Designing a minibinder against a DUF3368 domain-containing protein

The target is a DUF3368 domain-containing protein, possibly just one domain of it, with this sequence: MIVSDTGPLAVLFKARLLFILKEVYGEVLVPGAVKRELERKPEGVIIFRDNPWIKTAEVTNVELVKALMLVVDYGEAEAIALALQSGSRILIDERKGRNAAMKLGLEIRGTLGLFVEAKKKNIIKSVNECIDELLAVGYYLDTQLIYGVLRKADEL

Its site is a mostly helical surface, approached by a three-helix minibinder of 66 residues that starts as: MPSEAKLRVARRFIRDIAEEMREAGKSPEDVRFYERTQRRLAREIIRRNPEFTVDDVYDELLDYNI

Backbone model:
């Protein structure tokens, strides 16, 4: 189980790689703010309709959410607070959100790290192919991170 | 030796990504935020793990960025 921010869910859905999250983590948990943000678009509604293993949960620590919103957006603040509440890792790619989560002691996973983990578990055969799918849908990736990830995956 | 070489690899990692952020049109504020937070992270990685090699420092920094 992992708590997710909006960005990774949206891009993995567009790239037809959402199945990787299910296979690696079993369940994904999102706060209300992330669900509402995704559902502002028709494809976001489809994400939740077709993937019942993506669950929602309410964040109880409203004061922490308010404090986090000084440095991150509402969806990220709720995702970080929910991850703390649930004792969970957090799937998040946005740099300010990653920094805030790290400072609060959360274990962070990004989309590229997900692919490395998936290959180690024999869920996917090639990290490079998954990266190509992300690039094809317009997702920005730092070339230095791609290179490092492919070295880590033994795909150079 | 060990601290200087480790800091050098971290600075190069951070500089290379910061340059890509600039080329991609990220704001100067976002680039400065990245540089500041990653330099702090790199120093903490090195301080907490005196047994790490230069390659271990690179790999740990990469892991925090992926």
């Amino acid at each position: 189980m992992i708590v997710s921010d909006t960005g990774p869910l949206a891009v993995l859905f567009k790239a037809r790689l959402l199945f990787i999250l299910k296979e690696v983590y079993g369940e994904v948990l999102v706060p209300g703010a992330v669900k509402r943000e995704l559902e502002r678009k028709p494809e976001g509604v489809i994400i939740f309709r077709d993937n019942p293993w993506i669950k929602t949960a309410e964040v109880t620590n409203v004061e922490l959410v308010k404090a986090l919103m000084l440095v991150v957006d509402y969806g990220e603040a709720e995702a970080i607070a929910l991850a703390l509440q649930s004792g969970s890792r957090i799937l998040i790619d946005e740099r300010k959100g990653r920094n805030a989560a790290m400072k609060l002691g959360l274990e962070i996973r990004g989309t590229l790290g997900l692919f490395v983990e998936a290959k180690k578990k024999n869920i996917i055969k090639s990290v490079n192919e998954c990266i190509d799918e992300l690039l094809a849908v317009g997702y920005y990736l730092d070339t230095q991170l791609i290179y490092g990830v492919l070295r880590k995956a033994d795909e150079l | 030796m060990p601290s200087e070489a480790k800091l050098r690899v971290a600075r190069r990692f951070i500089r290379d990504i910061a340059e890509e952020m600039r080329e991609a049109g990220k704001s100067p504020e976002d680039v400065r935020f990245y540089e500041r937070t990653q330099r702090r992270l790199a120093r903490e990685i090195i301080r907490r793990n005196p047994e790490f090699t230069v390659d271990d420092v690179y790999d740990e920094l990469l892991d925090y960025n992926i």

One side of the site carries target Arg95, Lys96, Arg98, Asn99 and Met102, which meet binder helix 2 and the end of helix 3. The other runs from target Tyr140 to Lys152 and meets helices 1 and 3. The binder's last residue, Ile66, lies against target Gly110, Leu112, Gly113 and Val149.

All structures and effects on binding here are computed predictions, not measurements. Each mutant is built on and compared with the current lead, initially the starting design.

1. The p.Phe13Met/p.Asn65Met change greatly decreases the binder's predicted affinity. In helix 1, Phe13 only grazes target Leu145, and methionine finds no lasting partner. In helix 3, Met65 rests on Leu145 as asparagine did. Binder Tyr58 and Asp59 pick up target Arg151, while binder Thr37 leaves target Asn99. These shifts do not readily explain so large a loss.

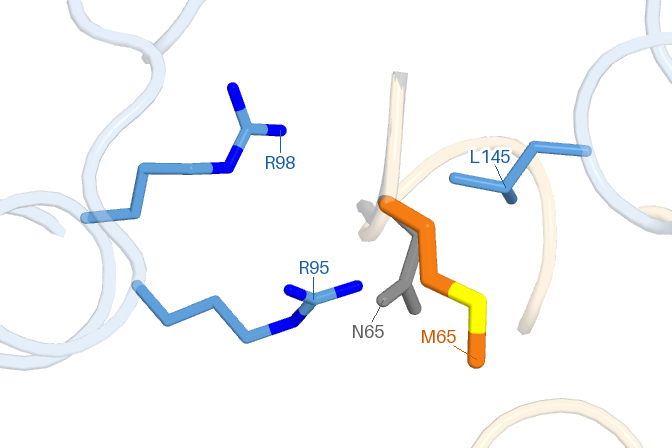
Binder p.Asn65Met beside target Arg95, Arg98 and Leu145, with the old side chain gray, the new one orange and target residues blue. Dashes in these pictures mark polar contacts in a single prediction; some don't hold up in repeat predictions, and the text doesn't count them.

2. Predicted binding after p.Lys26Arg/p.Phe33Leu/p.Ile66Leu is sharply reduced. In the current lead, loop residue Lys26 lies on target Tyr140, Phe33 of helix 2 covers target Lys96 and Asn99, and Ile66 hydrogen-bonds, backbone to backbone, with target Gly110 and Gly113. The mutant cannot be placed reliably on the target. Since charge and hydrophobic character are broadly preserved, shape may matter at one or more of these positions.

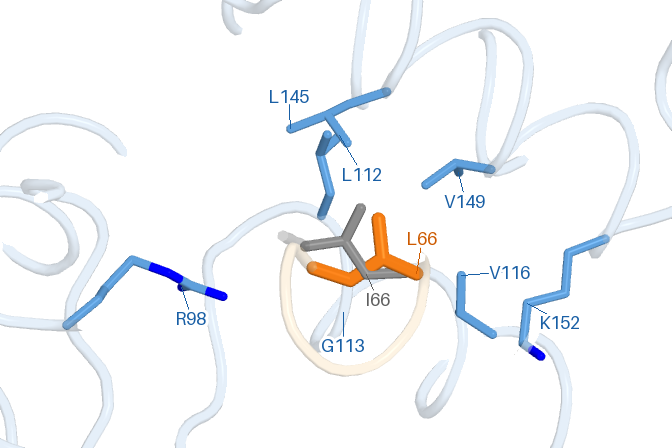
Binder p.Ile66Leu among target Leu112, Gly113, Val116 and Val149.

3. The p.Leu62Phe/p.Asn65Leu mutant is predicted to be strongly destabilizing for binding. Both positions are in helix 3, where Leu62 touches target Gly148 and Asn65 touches target Leu145, and no convincing bound arrangement survives their replacement. Glycine lets a neighbouring helix come close, so a phenyl ring may be too bulky there, though losing the amide at 65 could matter as much.

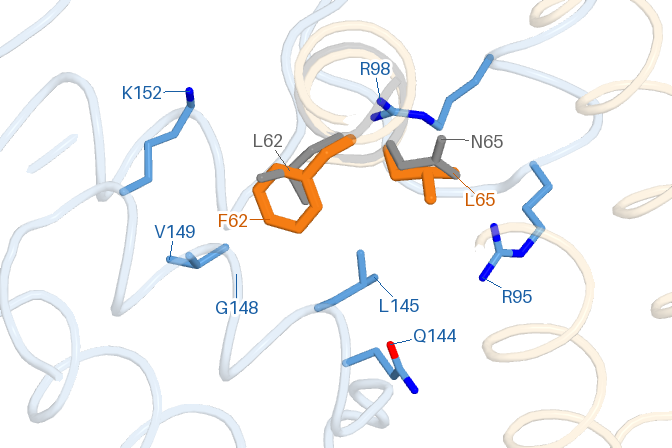
Binder p.Leu62Phe/p.Asn65Leu with target Arg98, Leu145, Gly148 and Lys152.

4. With p.Ile17Val/p.Asn65Leu, modelled binding deteriorates markedly against the current lead. Ile17 in helix 1 spans target Gln144 and Leu145, whereas the shorter valine reaches only Gln144. Leu65 keeps the contact with Leu145 but puts a purely hydrophobic group near the target's arginines. Either the thinner packing or the lost polarity could be responsible.

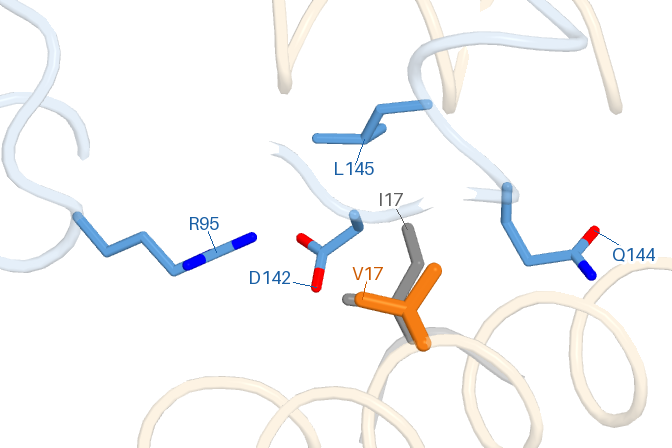
Binder p.Ile17Val with target Asp142, Gln144 and Leu145.

5. The p.Glu20Ala/p.Tyr34Met/p.Leu62His change greatly lowers computed affinity. Glu20 in helix 1 hydrogen-bonds to the backbone of target Thr143 and Gln144, at the start of a helix, which an alanine side chain cannot do. The mutant also removes the Tyr34 ring from target Arg95 and makes position 62 more polar. Its placement is uncertain, and the effects cannot be separated.

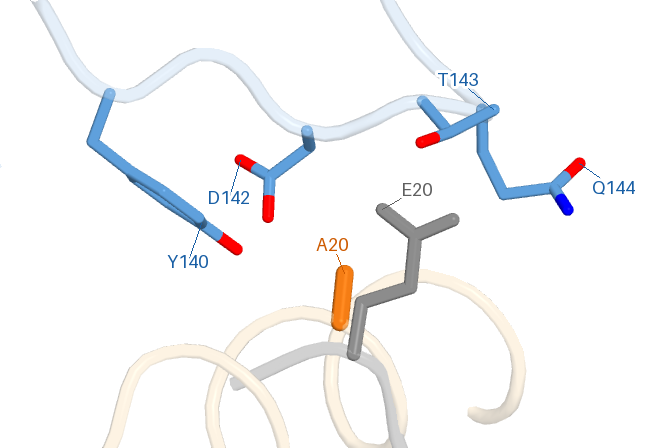
Binder p.Glu20Ala, superimposed on the current lead's pose, with target Asp142, Thr143 and Gln144.

6. Binding after p.Glu20Arg/p.Asn65Leu is expected to be much weaker. Binder Glu20 sits close to target Asp142, so reversing its charge looks attractive on paper, yet no dependable complex emerges. The exposed amides at the start of a helix generally prefer an acceptor to arginine. However, Leu65 also appears in earlier losing mutants, so arginine cannot take all the blame.

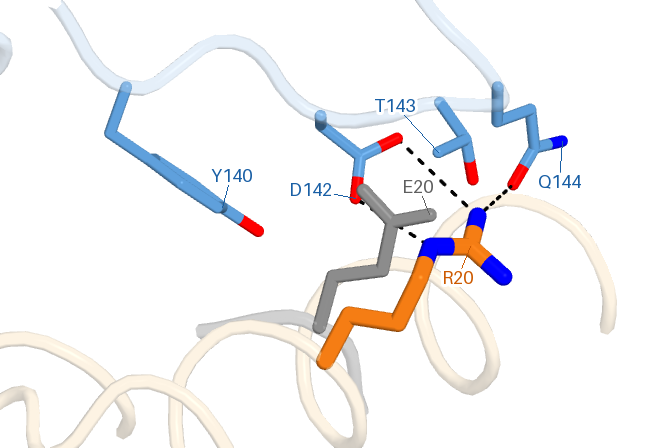
Binder p.Glu20Arg near target Tyr140, Asp142, Thr143 and Gln144.

7. The p.Met21Asp/p.Glu44Asp mutant is predicted to stabilize binding. Met21 in helix 1 simply leans on target Arg95, whereas aspartate forms a salt bridge with it and a hydrogen bond to target Tyr140. Binder Glu20 also gains a hydrogen bond to target Thr143. These gains plausibly outweigh bringing another negative charge near target Asp142. Position 44 in helix 2 stays off the interface, making Asp21 the likelier cause, although it is not tested alone. Both mutations are carried forward.

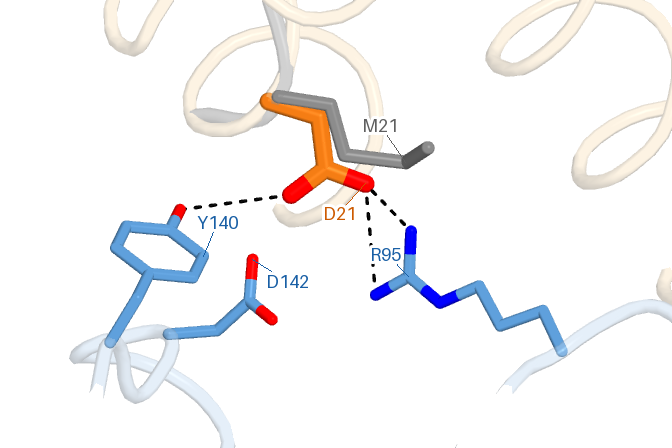
Binder p.Met21Asp with target Arg95, Tyr140 and Asp142.

8. With p.Glu20Tyr/p.Lys26Ala, predicted binding falls far below that of the current lead. Tyr20 lies against target Tyr140 and Asp142 but gives up the hydrogen bonds to Thr143, and Ala26 no longer reaches Tyr140. Binder Asp21 loses its hydrogen bond to Tyr140 as well. Removing like charges near target Asp142 and Arg95 apparently does not pay for disrupting this polar network.

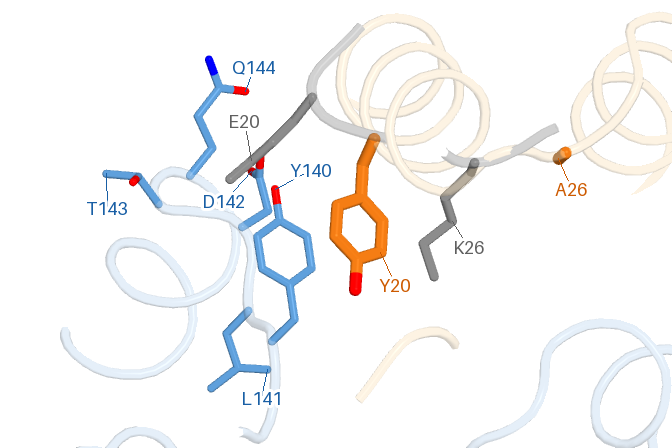
Binder p.Glu20Tyr/p.Lys26Ala beside the target segment from Tyr140 to Gln144.

9. The p.Glu20Arg/p.Phe33Tyr change substantially decreases modelled affinity. Arg20 still touches target Asp142 and hydrogen-bonds to Thr143, but the bond to the Thr143 backbone is gone, and binder Ile17 slips off target Gln144. Tyr33 covers target Lys96 and Asn99 as phenylalanine did. This again suggests that position 20 needs an acceptor, without clearing the added hydroxyl at 33.

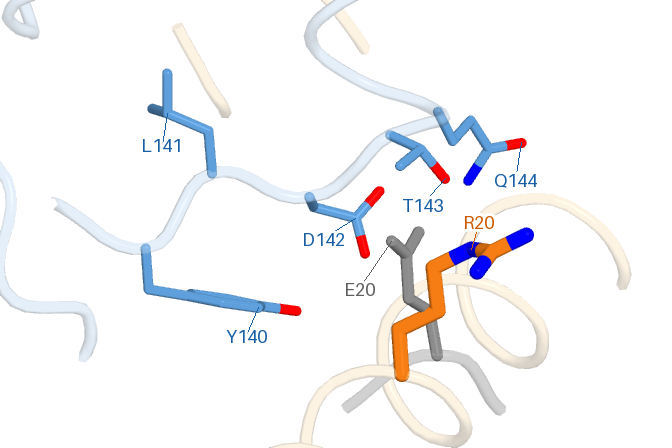
Binder p.Glu20Arg with target Tyr140, Leu141, Asp142, Thr143 and Gln144.

10. Computed binding after p.Phe33Tyr/p.Asn65Gln/p.Ile66Val is greatly reduced. Tyr33 adds a hydrogen bond to target Asn99, and Gln65 stays on target Leu145. Val66 keeps the backbone bonds to target Gly110 and Gly113, trading contact with Lys152 for Leu145. A smaller terminal side chain may fill its niche less well, but the contacts offer no clear explanation.

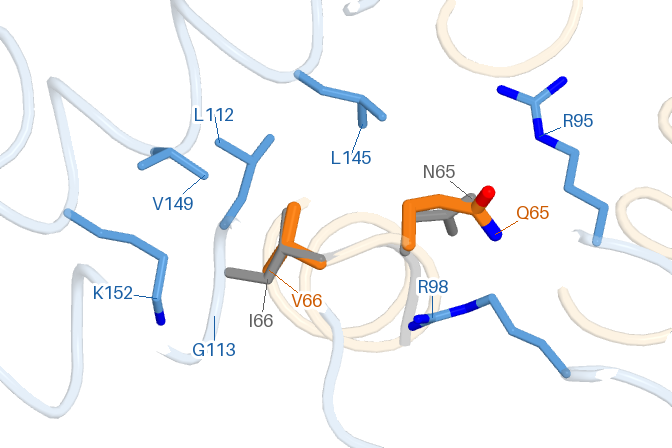
Binder p.Asn65Gln/p.Ile66Val with target Leu112, Gly113, Leu145, Val149 and Lys152.

11. The p.Ile17Leu/p.Leu41Phe mutant is modelled as destabilizing for binding. Leu17 holds target Leu145 but not Gln144, and Phe41 in helix 2 loses leucine's glancing contact with target Met102. Target Tyr140 also loses its hydrogen bond to binder Asp21 and its contact with binder Lys26. Moving the branch point at 17 may shift helix 1, at a cost that new packing elsewhere does not recover.

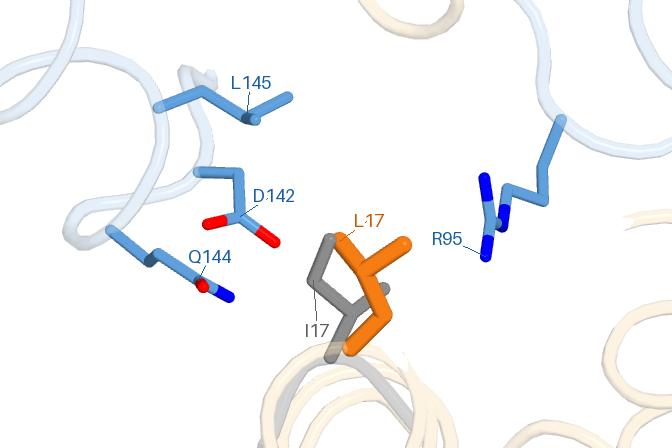
Binder p.Ile17Leu, with the earlier binder superimposed on the new pose, near target Asp142, Gln144 and Leu145.

12. With p.Glu20Asp/p.Tyr64His, predicted binding improves over the current lead. Asp20 hydrogen-bonds to the backbone of both target Thr143 and Gln144, while its own backbone bonds to target Tyr140. The shorter acid seems to cap the target helix more neatly, and binder Ile17 moves from target Gln144 to Asp142. In helix 3, His64 keeps the backbone bond to target Arg98 but lacks tyrosine's contact with Met102. Neither mutation is isolated, and both join the current lead.

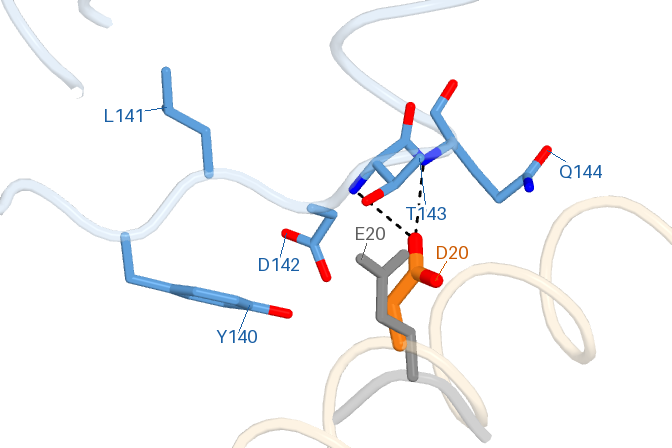
Binder p.Glu20Asp with target Tyr140, Asp142, Thr143 and Gln144.

13. The p.Arg39Ser/p.Asp56Glu change leaves predicted affinity essentially unaltered. Position 39 in helix 2 and position 56 in helix 3 have no persistent partner on the target before or after, which fits the neutral result. The current lead stays as it is.

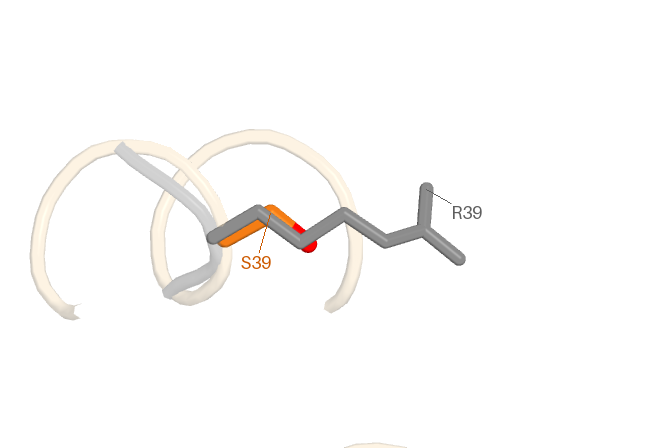
Binder p.Arg39Ser, with no target residue near enough to draw.

14. Binding after p.Ile17Val/p.Arg39Ser/p.Val54Glu is predicted to improve. Val17 touches target Gln144 in addition to Asp142 and Leu145, and binder Phe13 settles onto Leu145. Ser39 and Glu54, the latter in helix 3, remain off the interface, though indirect effects are possible. Valine also appears in the unfavourable mutant 4, so it may suit this position only alongside Asp20 and Asp21, or Leu65 may have masked its effect. All three mutations are carried forward.

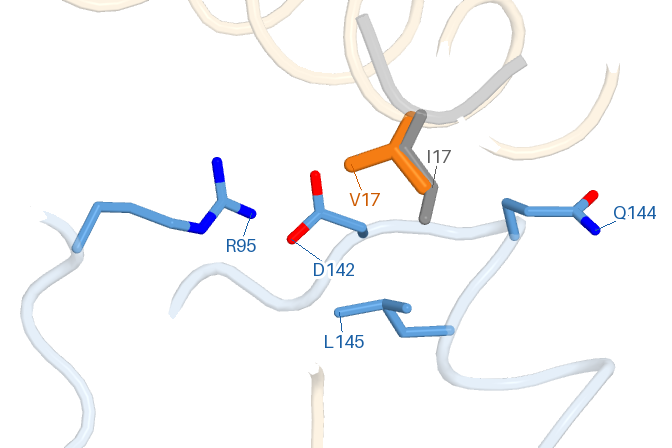
Binder p.Ile17Val among target Arg95, Asp142, Gln144 and Leu145.

15. The p.Asp16Gln/p.Asp20Thr/p.Asn65Gln mutant is computed to destabilize binding. Gln16 in helix 1 and Gln65 retain the contacts with target Gln144 and Leu145, respectively. Thr20 hydrogen-bonds to target Asp142 but abandons Tyr140 and the backbone of Thr143 and Gln144, while binder Val17 leaves Leu145. The lost cap is a plausible cause, and a new salt bridge from binder Asp30 to target Arg95 does not compensate.

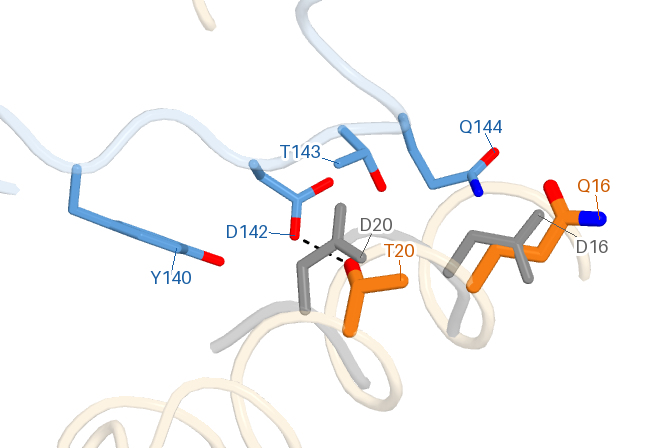
Binder p.Asp16Gln/p.Asp20Thr with target Tyr140, Asp142, Thr143 and Gln144.

16. With p.Tyr34Asp/p.Asp63Glu, expected binding deteriorates steeply. In the current lead, Tyr34 lies against target Arg95 and Asp63 in helix 3 pairs with target Lys152. The mutant has no trustworthy bound structure. Aspartate may be too short to replace an aromatic ring despite its complementary charge, or the longer acid at 63 may fit the salt bridge poorly.

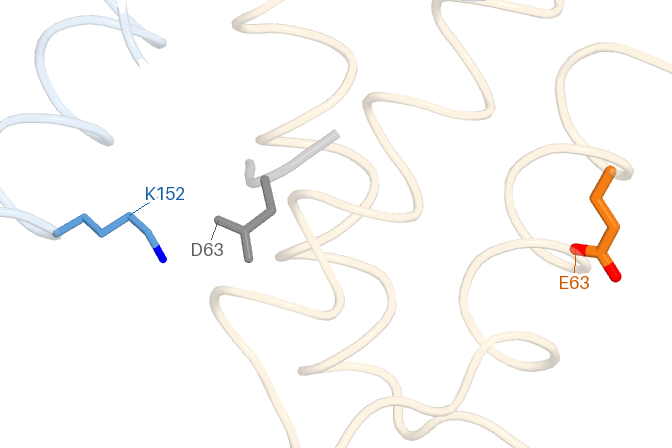
Binder p.Asp63Glu, overlaid on the current lead's pose, beside target Lys152.

17. The p.Asp20Pro/p.Asp21Ser/p.Tyr34Arg change severely decreases predicted affinity. It removes the acids that cap the target helix and pair with target Arg95, and it puts a positive charge where Tyr34 met that arginine. Proline may also distort helix 1. With no reliable placement of the mutant, all of these remain candidate explanations.

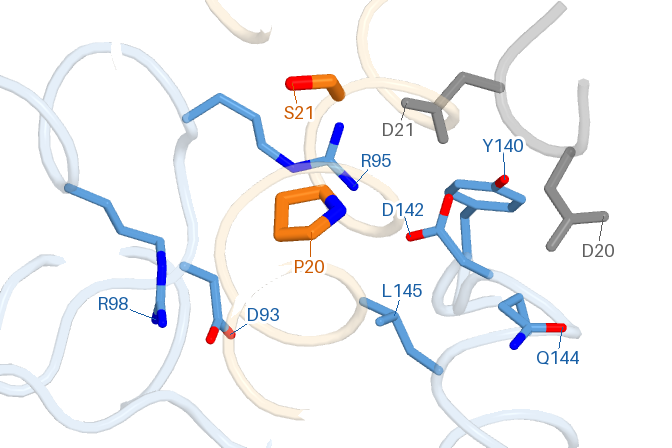
Binder p.Asp20Pro/p.Asp21Ser, overlaid on the current lead's pose, with target Arg95, Tyr140, Asp142 and Gln144.

18. Modelled binding after p.Val17Ile/p.Tyr58His/p.Asp63Arg is reduced. Ile17 loses target Gln144, and binder Phe13 comes off target Leu145. In helix 3, His58 loses tyrosine's faint contacts around target Tyr147, and Arg63 forfeits the salt bridge to target Lys152, which also parts from binder Ile66. Both the charge reversal and the looser packing could contribute.

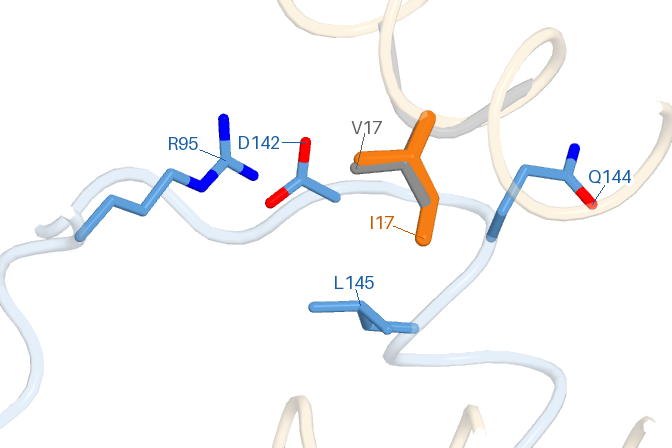
Binder p.Val17Ile with target Arg95, Asp142, Gln144 and Leu145.

The best design overall is mutant 14, which carries p.Ile17Val/p.Glu20Asp/p.Met21Asp/p.Arg39Ser/p.Glu44Asp/p.Val54Glu/p.Tyr64His. It is predicted to bind far better than the start, with a confidently modelled interface. Its sequence is: MPSEAKLRVARRFIRDVAEDDREAGKSPEDVRFYERTQSRLARDIIRRNPEFTEDDVYDELLDHNI

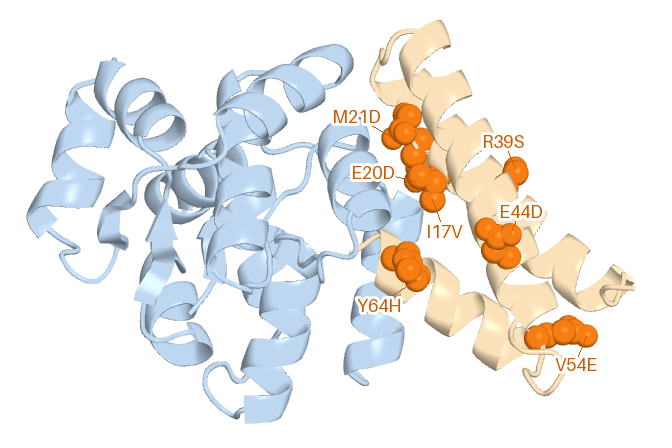
The whole final complex, with the target pale blue, the binder pale orange and side chains that differ from the start as orange spheres.

Against this target, the predictions favor short acidic side chains on binder helix 1: Asp20 to cap the target helix at Thr143 and Gln144, and Asp21 to engage target Arg95 and Tyr140, even with target Asp142 nearby. In that setting they favor a compact Val17, which shares target Leu145 with Phe13, while binder Ala24 and Lys26 cover Tyr140. Helix 2 keeps aromatic Phe33 on target Lys96 and Asn99, and Tyr34 on Arg95. The binder's far end keeps Leu62 over target Gly148, Asp63 opposite Lys152, the backbone of His64 bonded to Arg98, a small polar Asn65 on Leu145, and Ile66 against Leu112 and Val149 with its backbone bonded to Gly110 and Gly113.

The predictions disfavor mutants that remove the acid at binder position 20, replace Asn65, or alter Phe33, Tyr34, Leu62, Asp63 or Ile66, even where the change looks conservative. Because every mutant combines several mutations, these preferences are inferences, best supported at positions 20 and 65, where the pattern recurs most often.